The target is an SmpA/OmlA domain-containing lipoprotein from Cytophagales, with this sequence: MKNSIILLSVLLTALGCASTKKLSTPLDFNSETGLNNIMRGTTEETILRTLGEPEFIDREWEQTENLKYYNYYSKGVQISVKDKKALCVFLFYKSKKFKKYSGSNNIFPLVRTIEGVKSTFGEPDYFSQSTNKEYGEFPRQEETYISYEQPGISFTFWNGELGDIRFTKNQEDSL

The starting design is a 64-residue minibinder: MTKEDKKEFEAIKKKLKKDFGKKEILNMSQKELLDYMKENGFSHEHAIFAYETFFLSEDFILLV

The two are predicted to dock like this:
Amino acid sequence: MKNSIILLSVLLTALGCASTKKLSTPLDFNSETGLNNIMRGTTEETILRTLGEPEFIDREWEQTENLKYYNYYSKGVQISVKDKKALCVFLFYKSKKFKKYSGSNNIFPLVRTIEGVKSTFGEPDYFSQSTNKEYGEFPRQEETYISYEQPGISFTFWNGELGDIRFTKNQEDSL
Amino acid sequence: MTKEDKKEFEAIKKKLKKDFGKKEILNMSQKELLDYMKENGFSHEHAIFAYETFFLSEDFILLV
């Protein structure tokens, strides 16, 4: 009786398990320098070197606007890329598709609340509130949008809970 | 992103190009741009997208 097949399947399993290494650099957001130094103007090559391959690349706007999105769903991170450079860094705290961002954030926990955002950055350059949907007798959600042209940061809240942070400070303005 | 979303974005670009000169756009604040788009019936989401995509990238300079 020949049992040669069992030996072959063990070999294949061992090769598959040995090849995976995690990138060990923790995610760190700083409101002055971006996500691990990724900010508006960072090259596409640097984004990929720093964060690795995105889980998905949204190319819907690539042909018409030279715009794509690098989606890191499991990290709670999205980078919009225009003309091969980062345009906007998104950190998600409440999203249907993105996990909650779990890296470091120098403006956290204060920016978990609308009041904390204002205490951190002062009076906003733009502030808007709206009720996007109502369902039955209860509002589905209230959106609050708060934006600061300096340093180039904005916040979206859903029913008073932080939804996302958008970072748009230009690398050249930091020089 | 839907076909309707792409049409809305193209309408924003066309409206801005029609209503503003190059120097005018370059001197507008984020508030002025977002208020203008809200007043002209564009959704908040599309107005933010247009701001982030069009103004931050300086694409409007190339269109004018």
């Amino acid at each position: 009786m020949k049992n040669s097949i069992i030996l072959l399947s063990v070999l294949l399993t061992a090769l598959g398990c040995a090849s995976t290494k995690k990138l060990s650099t923790p995610l760190d957001f700083n409101s002055e320098t971006g996500l691990n130094n990724i900010m508006r103007g960072t090259t596409e090559e640097t984004i990929l070197r720093t964060l690795g391959e995105p889980e998905f690349i949204d190319r819907e706007w690539e042909q018409t606007e030279n715009l794509k999105y690098y989606n890191y769903y499991s990290k709670g991170v999205q980078i919009s890329v225009k003309d091969k450079k980062a345009l906007c860094v998104f950190l998600f705290y409440k999203s249907k598709k993105f996990k909650k961002y779990s890296g470091s954030n120098n403006i956290f926990p204060l920016v978990r609340t609308i009041e904390g955002v204002k205490s951190t950055f002062g009076e906003p350059d733009y502030f808007s509130q709206s009720t996007n949907k109502e369902y039955g007798e209860f509002p589905r959600q209230e959106e609050t949008y708060i934006s600061y042209e300096q340093p180039g940061i904005s916040f979206t809240f859903w029913n008073g809970e932080l939804g996302d942070i958008r970072f748009t400070k230009n690398q050249e303005d930091s020089l | 992103m839907t076909k309707e979303d792409k049409k809305e974005f193209e309408a924003i670009k066309k409206k801005l190009k029609k209503d503003f000169g190059k120097k005018e756009i370059l001197n507008m604040s984020q508030k002025e741009l977002l208020d203008y788009m809200k007043e002209n019936g564009f959704s908040h989401e599309h107005a933010i997208f247009a701001y982030e995509t069009f103004f931050l990238s300086e694409d409007f300079i190339l269109l004018v």

The site lies mostly on the target's strands, with a helix and loops alongside. On one side, the binder's first helix meets the target's Glu60, Trp61 and Glu65. On the other, its third helix meets the target's Tyr126, Tyr145, Ser147 and Glu149. Between them, the fourth helix lies across the target's Leu67, Lys82 and Arg166. All structures and binding effects described here come from computer models, and none is an experimental result. Each mutant is made from, and compared with, the parent sequence, meaning the best design up to that point.

The first mutant has leucine in place of Phe9 and arginine in place of Glu52. The result is a large predicted loss, and the model cannot place the binder reliably. In the parent, Phe9 rests against the target's Trp61 and Glu65, while Glu52 forms a salt bridge with its Arg166. Leucine gives up the aromatic ring, and arginine would set one positive charge against another. Either could be responsible.

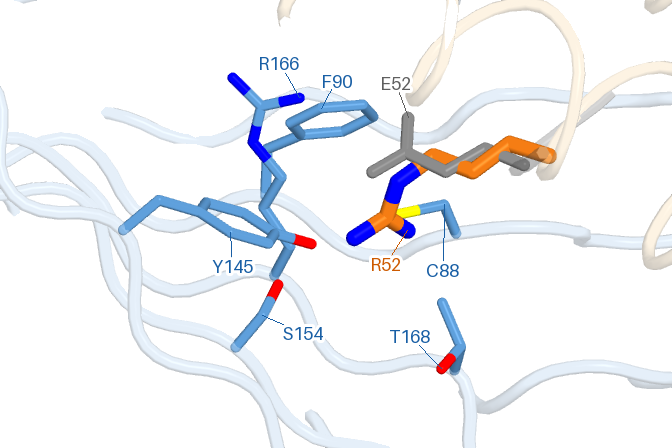
Arginine in place of Glu52, overlaid on the parent's pose near the target's Arg166 and Phe90, with the old side chain gray, the new one orange and target residues blue. Only one of the repeated predictions is pictured each time, with dashes for its possible hydrogen bonds; some don't hold up in repeat predictions, and the text doesn't count them.

Methionine in place of Lys31, leucine in place of Phe49 and arginine in place of Thr53 together rank far worse, with no dependable binding mode. The original residues touch the target's Tyr126, its Trp61 and Leu67, and its Leu67 and Lys82, respectively. Leucine may cover the hydrophobic patch less well than a ring does, and a long, positive arginine seems a poor neighbor for Lys82.

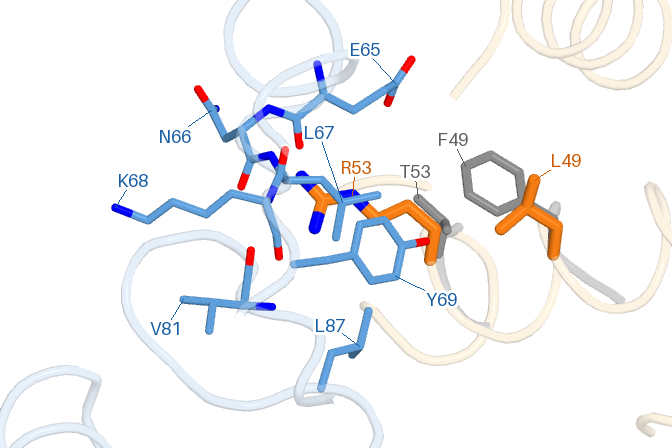
Arginine in place of Thr53 and leucine in place of Phe49, overlaid on the parent's pose near the target's Leu67 and Tyr69.

Another mutant combines arginine in place of Met1, isoleucine in place of Leu34 and lysine in place of Phe49. It is expected to reduce affinity, and its placement is uncertain. Met1 originally lies against the target's Glu60 and Trp61, and Leu34 against its Tyr126. Lysine at 49 is a plausible culprit, since it would put a charge on the greasy surface of the target's Trp61 and Leu67.

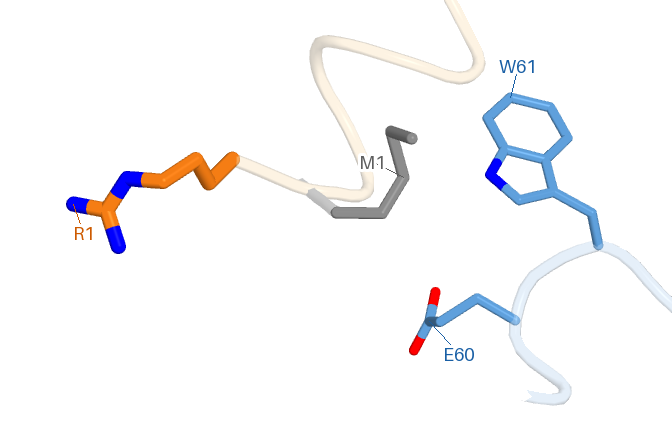
Arginine in place of Met1, overlaid on the parent's pose beside the target's Glu60 and Trp61.

Proline in place of Lys31 with methionine in place of Leu56 is computed to be strongly unfavorable. No convincing complex emerges. Proline lacks a backbone amide hydrogen and may disturb the third helix beside the target's Tyr126. Leu56 fits against the target's Arg40 and Thr168, with its backbone hydrogen-bonded to Arg40, and the more flexible methionine may sit there less snugly.

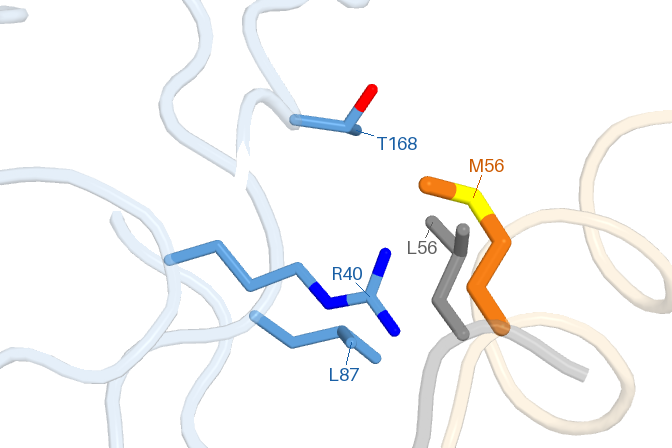
Methionine in place of Leu56, near the target's Arg40, Leu87 and Thr168.

With phenylalanine in place of Leu33, the design shows a large predicted gain and becomes the parent sequence. Neither side chain keeps a steady contact with the target, and the only interface change is that the binder's Met1 leaves the target's Trp61. The contacts do not explain the gain. The larger ring might improve the binder's own packing and steady its third helix.

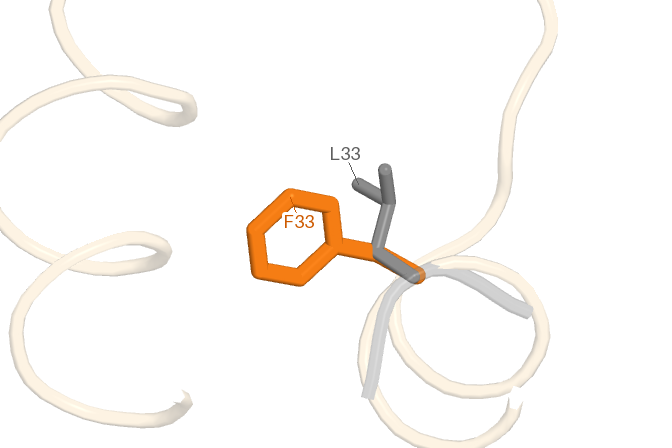
Phenylalanine in place of Leu33, with no target residue near enough to show.

Leucine in place of Lys6, paired with phenylalanine in place of Glu10, ranks far worse and leaves the docking unresolved. Removing Glu10 might relieve repulsion from the target's Glu65. However, Lys6 hydrogen-bonds to the backbone of the target's Glu60, which a leucine side chain cannot do. This acidic edge may be a poor home for added hydrophobic groups.

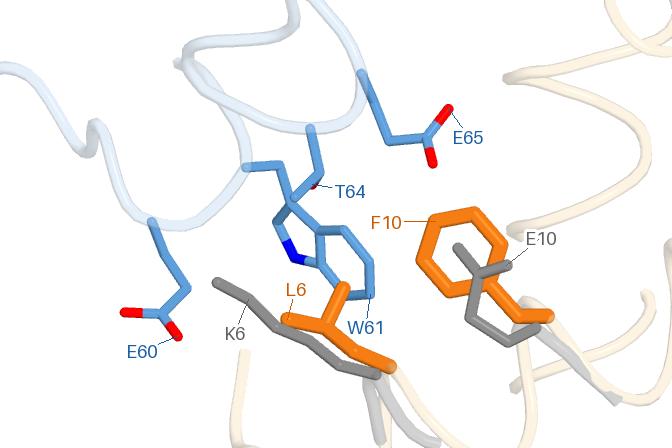
Leucine in place of Lys6 and phenylalanine in place of Glu10, overlaid on the parent's pose near the target's Glu60, Trp61 and Glu65.

Next come glutamate in place of Lys3, tryptophan in place of Leu34 and valine in place of Thr53. This mutant is expected to enhance affinity, and all three mutations carry forward. Position 3 stays off the interface. Trp34 reaches the target's Tyr145 as well as Tyr126, while Val53 keeps the contact with its Leu67 and gives up Lys82. The binder's His44 gains a hydrogen bond to the target's Glu143, although Gln30 loses its bonds to Tyr145 and Glu149, and Lys31 leaves Tyr126. Broader aromatic packing may help, but the credit cannot be divided.

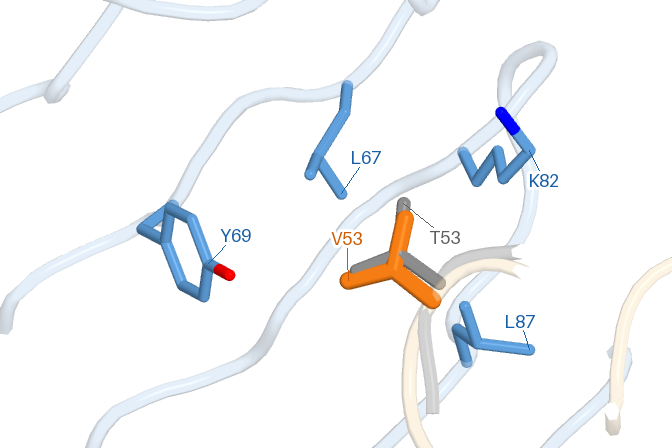
Valine in place of Thr53, among the target's Leu67, Tyr69, Lys82 and Leu87.

Phenylalanine in place of Gln30 brings a large predicted loss. The ring touches the target's Asp125, Tyr126, Ser147 and Glu149, but glutamine's hydrogen bond to Ser147 is gone. Wider contact is not necessarily better contact, and a rigid, bulky ring probably fits this largely polar corner badly.

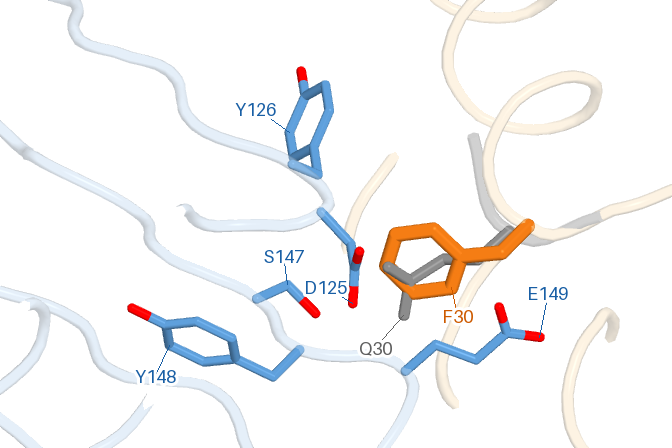
Phenylalanine in place of Gln30, near the target's Asp125, Tyr126, Ser147 and Glu149.

A mutant with asparagine in place of both Met1 and Asp35 is computed to be favorable and becomes the parent sequence. Neither position holds a steady target contact before or after, so the interface offers no explanation. Removing an exposed hydrophobic side chain or a negative charge could help indirectly.

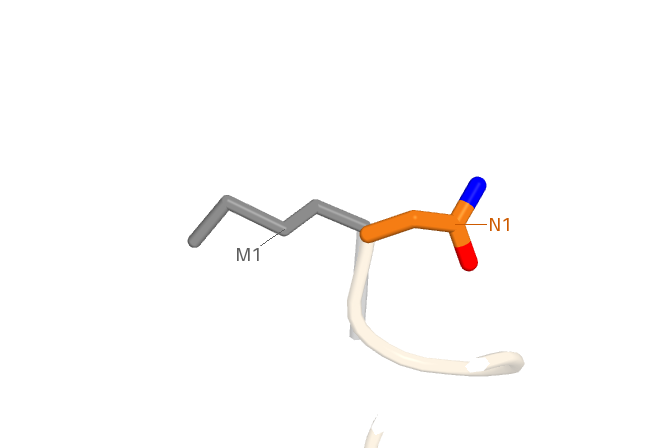
Asparagine in place of Met1, with no target residue within drawing range.

Leucine in place of Phe9, glutamine in place of Glu52 and serine in place of Asp59 rank far worse as a set. Leu9 still meets the target's Trp61 and Glu65. Neutral Gln52, however, loses the salt bridge to the target's Arg166 and only grazes that area, while Ser59 trades a salt bridge with its Lys82 for a hydrogen bond. The binder's Lys6 also lets go of the target's Glu60, and Val53 shifts from Leu67 to Lys82. The lost charge pairs are a likely cause.

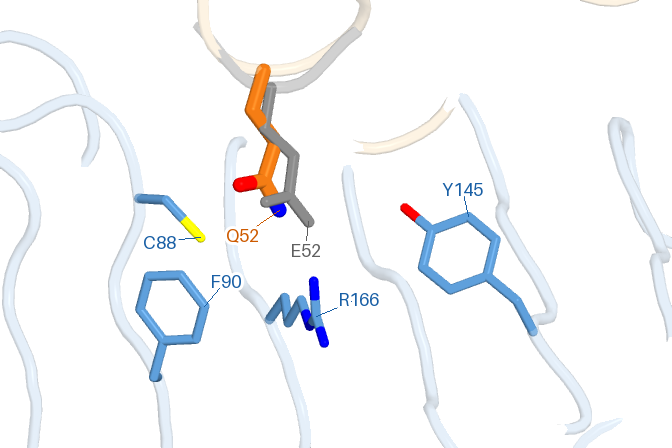
Glutamine in place of Glu52, near the target's Cys88, Phe90 and Arg166.

Combining leucine in place of Phe49 with glutamate in place of Asp59 is expected to reduce affinity. Glu59 keeps the salt bridge to the target's Lys82 and avoids its like-charged Asp83, though it stays near Glu65 and no longer packs against the lysine. Leu49 holds the target's Trp61 but falls short of Leu67. A new salt bridge from the binder's Lys31 to the target's Asp125 does not make up the difference.

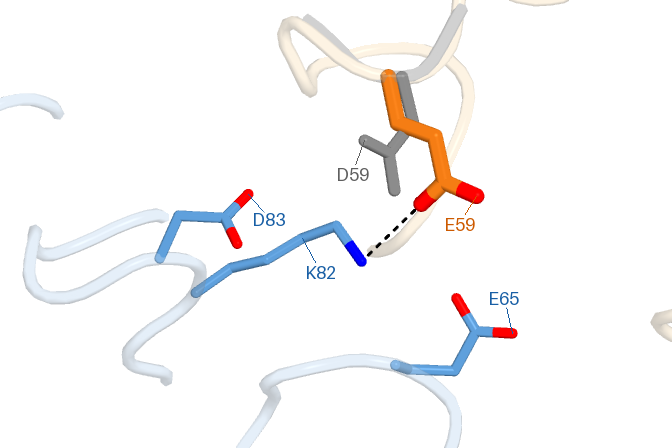
Glutamate in place of Asp59, beside the target's Glu65, Lys82 and Asp83.

For phenylalanine in place of Ser29, glutamine in place of Glu52 and isoleucine in place of Val53, the predicted loss is large, and the model finds no settled arrangement. Ser29 only brushes the target's Glu149 in the parent, and Val53 rests on its Leu67, so larger residues might crowd either spot. Once again, the charge that pairs with the target's Arg166 is missing.

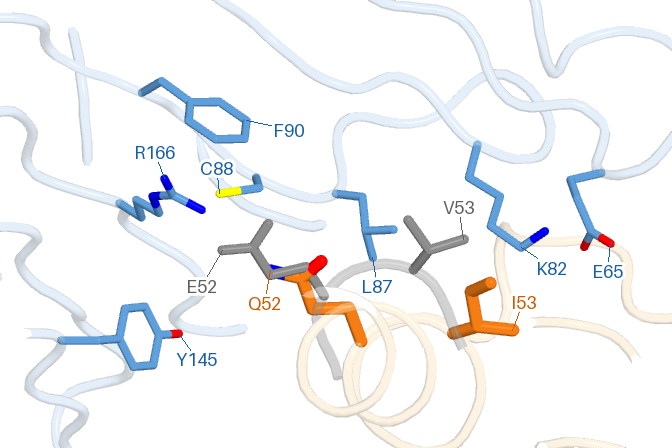
Glutamine in place of Glu52 and isoleucine in place of Val53, overlaid on the parent's pose near the target's Lys82, Leu87 and Arg166.

Isoleucine in place of Thr2, methionine in place of Gln30 and leucine in place of Trp34 rank better, giving a new parent sequence. Ile2 adds the target's Trp61 to the existing contact with Glu60. Met30 gives up the hydrogen bond to the target's Ser147 but lies along Asp125, Ser147, Tyr148 and Glu149, bonding to the last through its own backbone. Unlike phenylalanine, methionine can presumably bend to fit. Leu34 touches only the target's Tyr126, and the binder's Lys6 loses its salt bridge to Glu60, so neither that bridge nor the tryptophan seems essential.

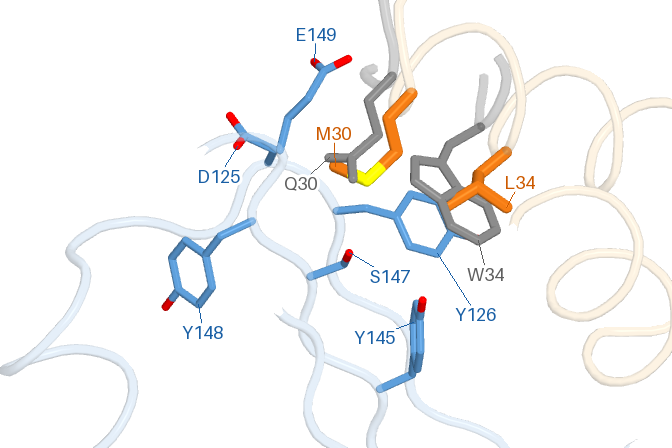
Methionine in place of Gln30 and leucine in place of Trp34, near the target's Tyr126, Tyr145, Ser147 and Glu149.

Threonine in place of Val53 leaves the predicted affinity essentially unchanged, so valine stays. Both side chains rest on the target's Leu67. They have nearly the same branched shape, which suggests that size matters more here than polarity, and that valine contributed little to the earlier gain.

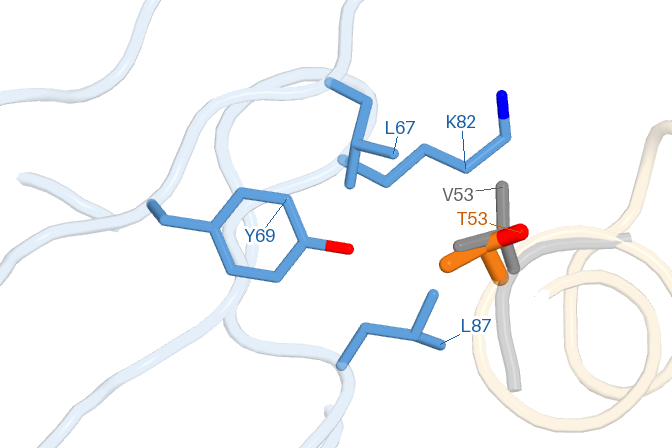
Threonine in place of Val53, near the target's Leu67, Tyr69 and Lys82.

A mutant carrying threonine in place of Ile2, glutamine in place of Met30 and glutamine in place of His44 is computed to be unfavorable. It gains hydrogen bonds: Gln30 to the target's Tyr145 and Ser147, and Gln44 to its Ser128 in addition to Glu143. But Thr2 no longer reaches the target's Trp61, and Gln30 covers less than methionine did. Polar groups must shed water to form such bonds, so they may not repay the lost packing.

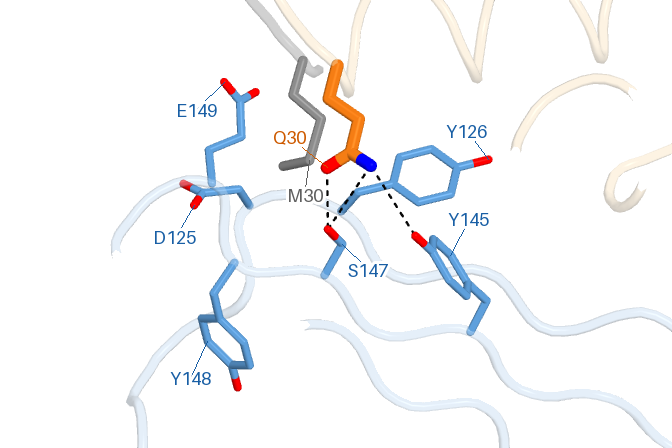
Glutamine in place of Met30, near the target's Tyr145, Ser147 and Glu149.

Leucine in place of Phe49, on its own, ranks far worse. Leu49 keeps the target's Trp61 but loses Leu67. The binder's Val53 also slips from Leu67 toward Lys82, and Met30 leaves the target's Asp125. The phenyl ring appears to span a hydrophobic patch that leucine cannot, consistent with the predicted losses of every earlier mutant that replaced it.

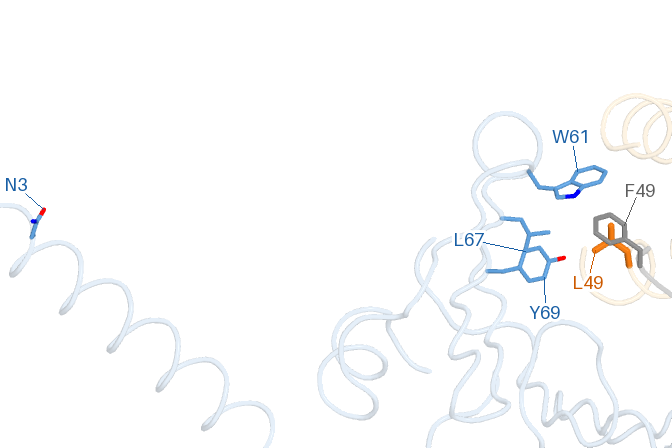
Leucine in place of Phe49, near the target's Trp61, Leu67 and Tyr69.

Alanine in place of Lys17, glutamine in place of Met30 and aspartate in place of Asn35 rank about level with the parent sequence, which is retained. Position 17 makes no steady contact, and either residue at 35 only skims the target's Tyr126, which the binder's Lys31 now touches. Gln30 exchanges some packing for a hydrogen bond to the target's Ser147. Unless the mutations offset one another, glutamine and methionine serve similarly, pointing to position 2 or 44 for the loss in the other mutant that restored Gln30.

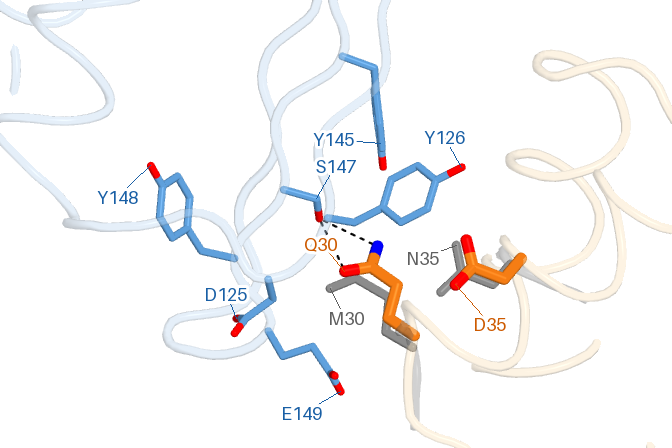
Glutamine in place of Met30 and aspartate in place of Asn35, near the target's Tyr126, Ser147 and Glu149.

The best design overall has a confidently modelled interface and ranks far better than the start: NIEEDKKEFEAIKKKLKKDFGKKEILNMSMKEFLNYMKENGFSHEHAIFAYEVFFLSEDFILLV

It differs from the start by Asn1, Ile2, Glu3, Met30, Phe33, Asn35 and Val53.

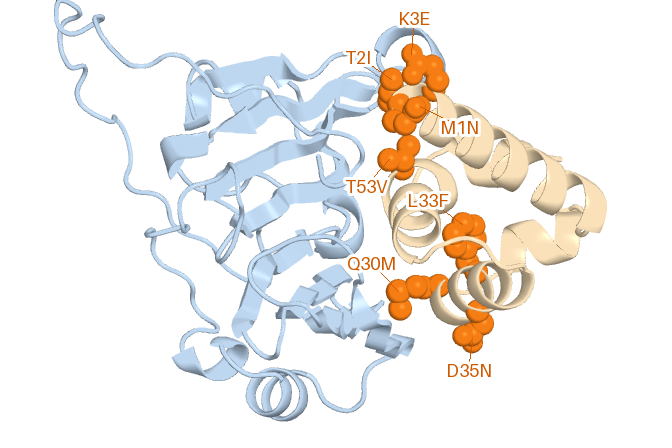
The final complex, with the target pale blue, the binder pale orange and side chains that differ from the start as orange spheres.

Against this target, the predictions favor an aromatic ring at binder position 49, bridging the target's Trp61 and Leu67, with a small branched valine or threonine beside it at 53. Position 30 suits a flexible methionine or glutamine, and position 34 a leucine or tryptophan against the target's Tyr126. Phenylalanine at 33 is strongly favored despite lying off the interface.

On the less direct evidence of combined mutations, the predictions also favor acidic residues at 52 and 59, facing the target's Arg166 and Lys82. The same holds for Ile2, Lys6 and Phe9 around the target's Trp61, His44 by its Glu143 and Tyr145, and Leu56 by its Arg40. The changes to avoid are shrinking or charging position 49, putting a rigid ring at 30, neutralizing or reversing the charge at 52, and possibly a long basic residue at 53 or proline in the third helix.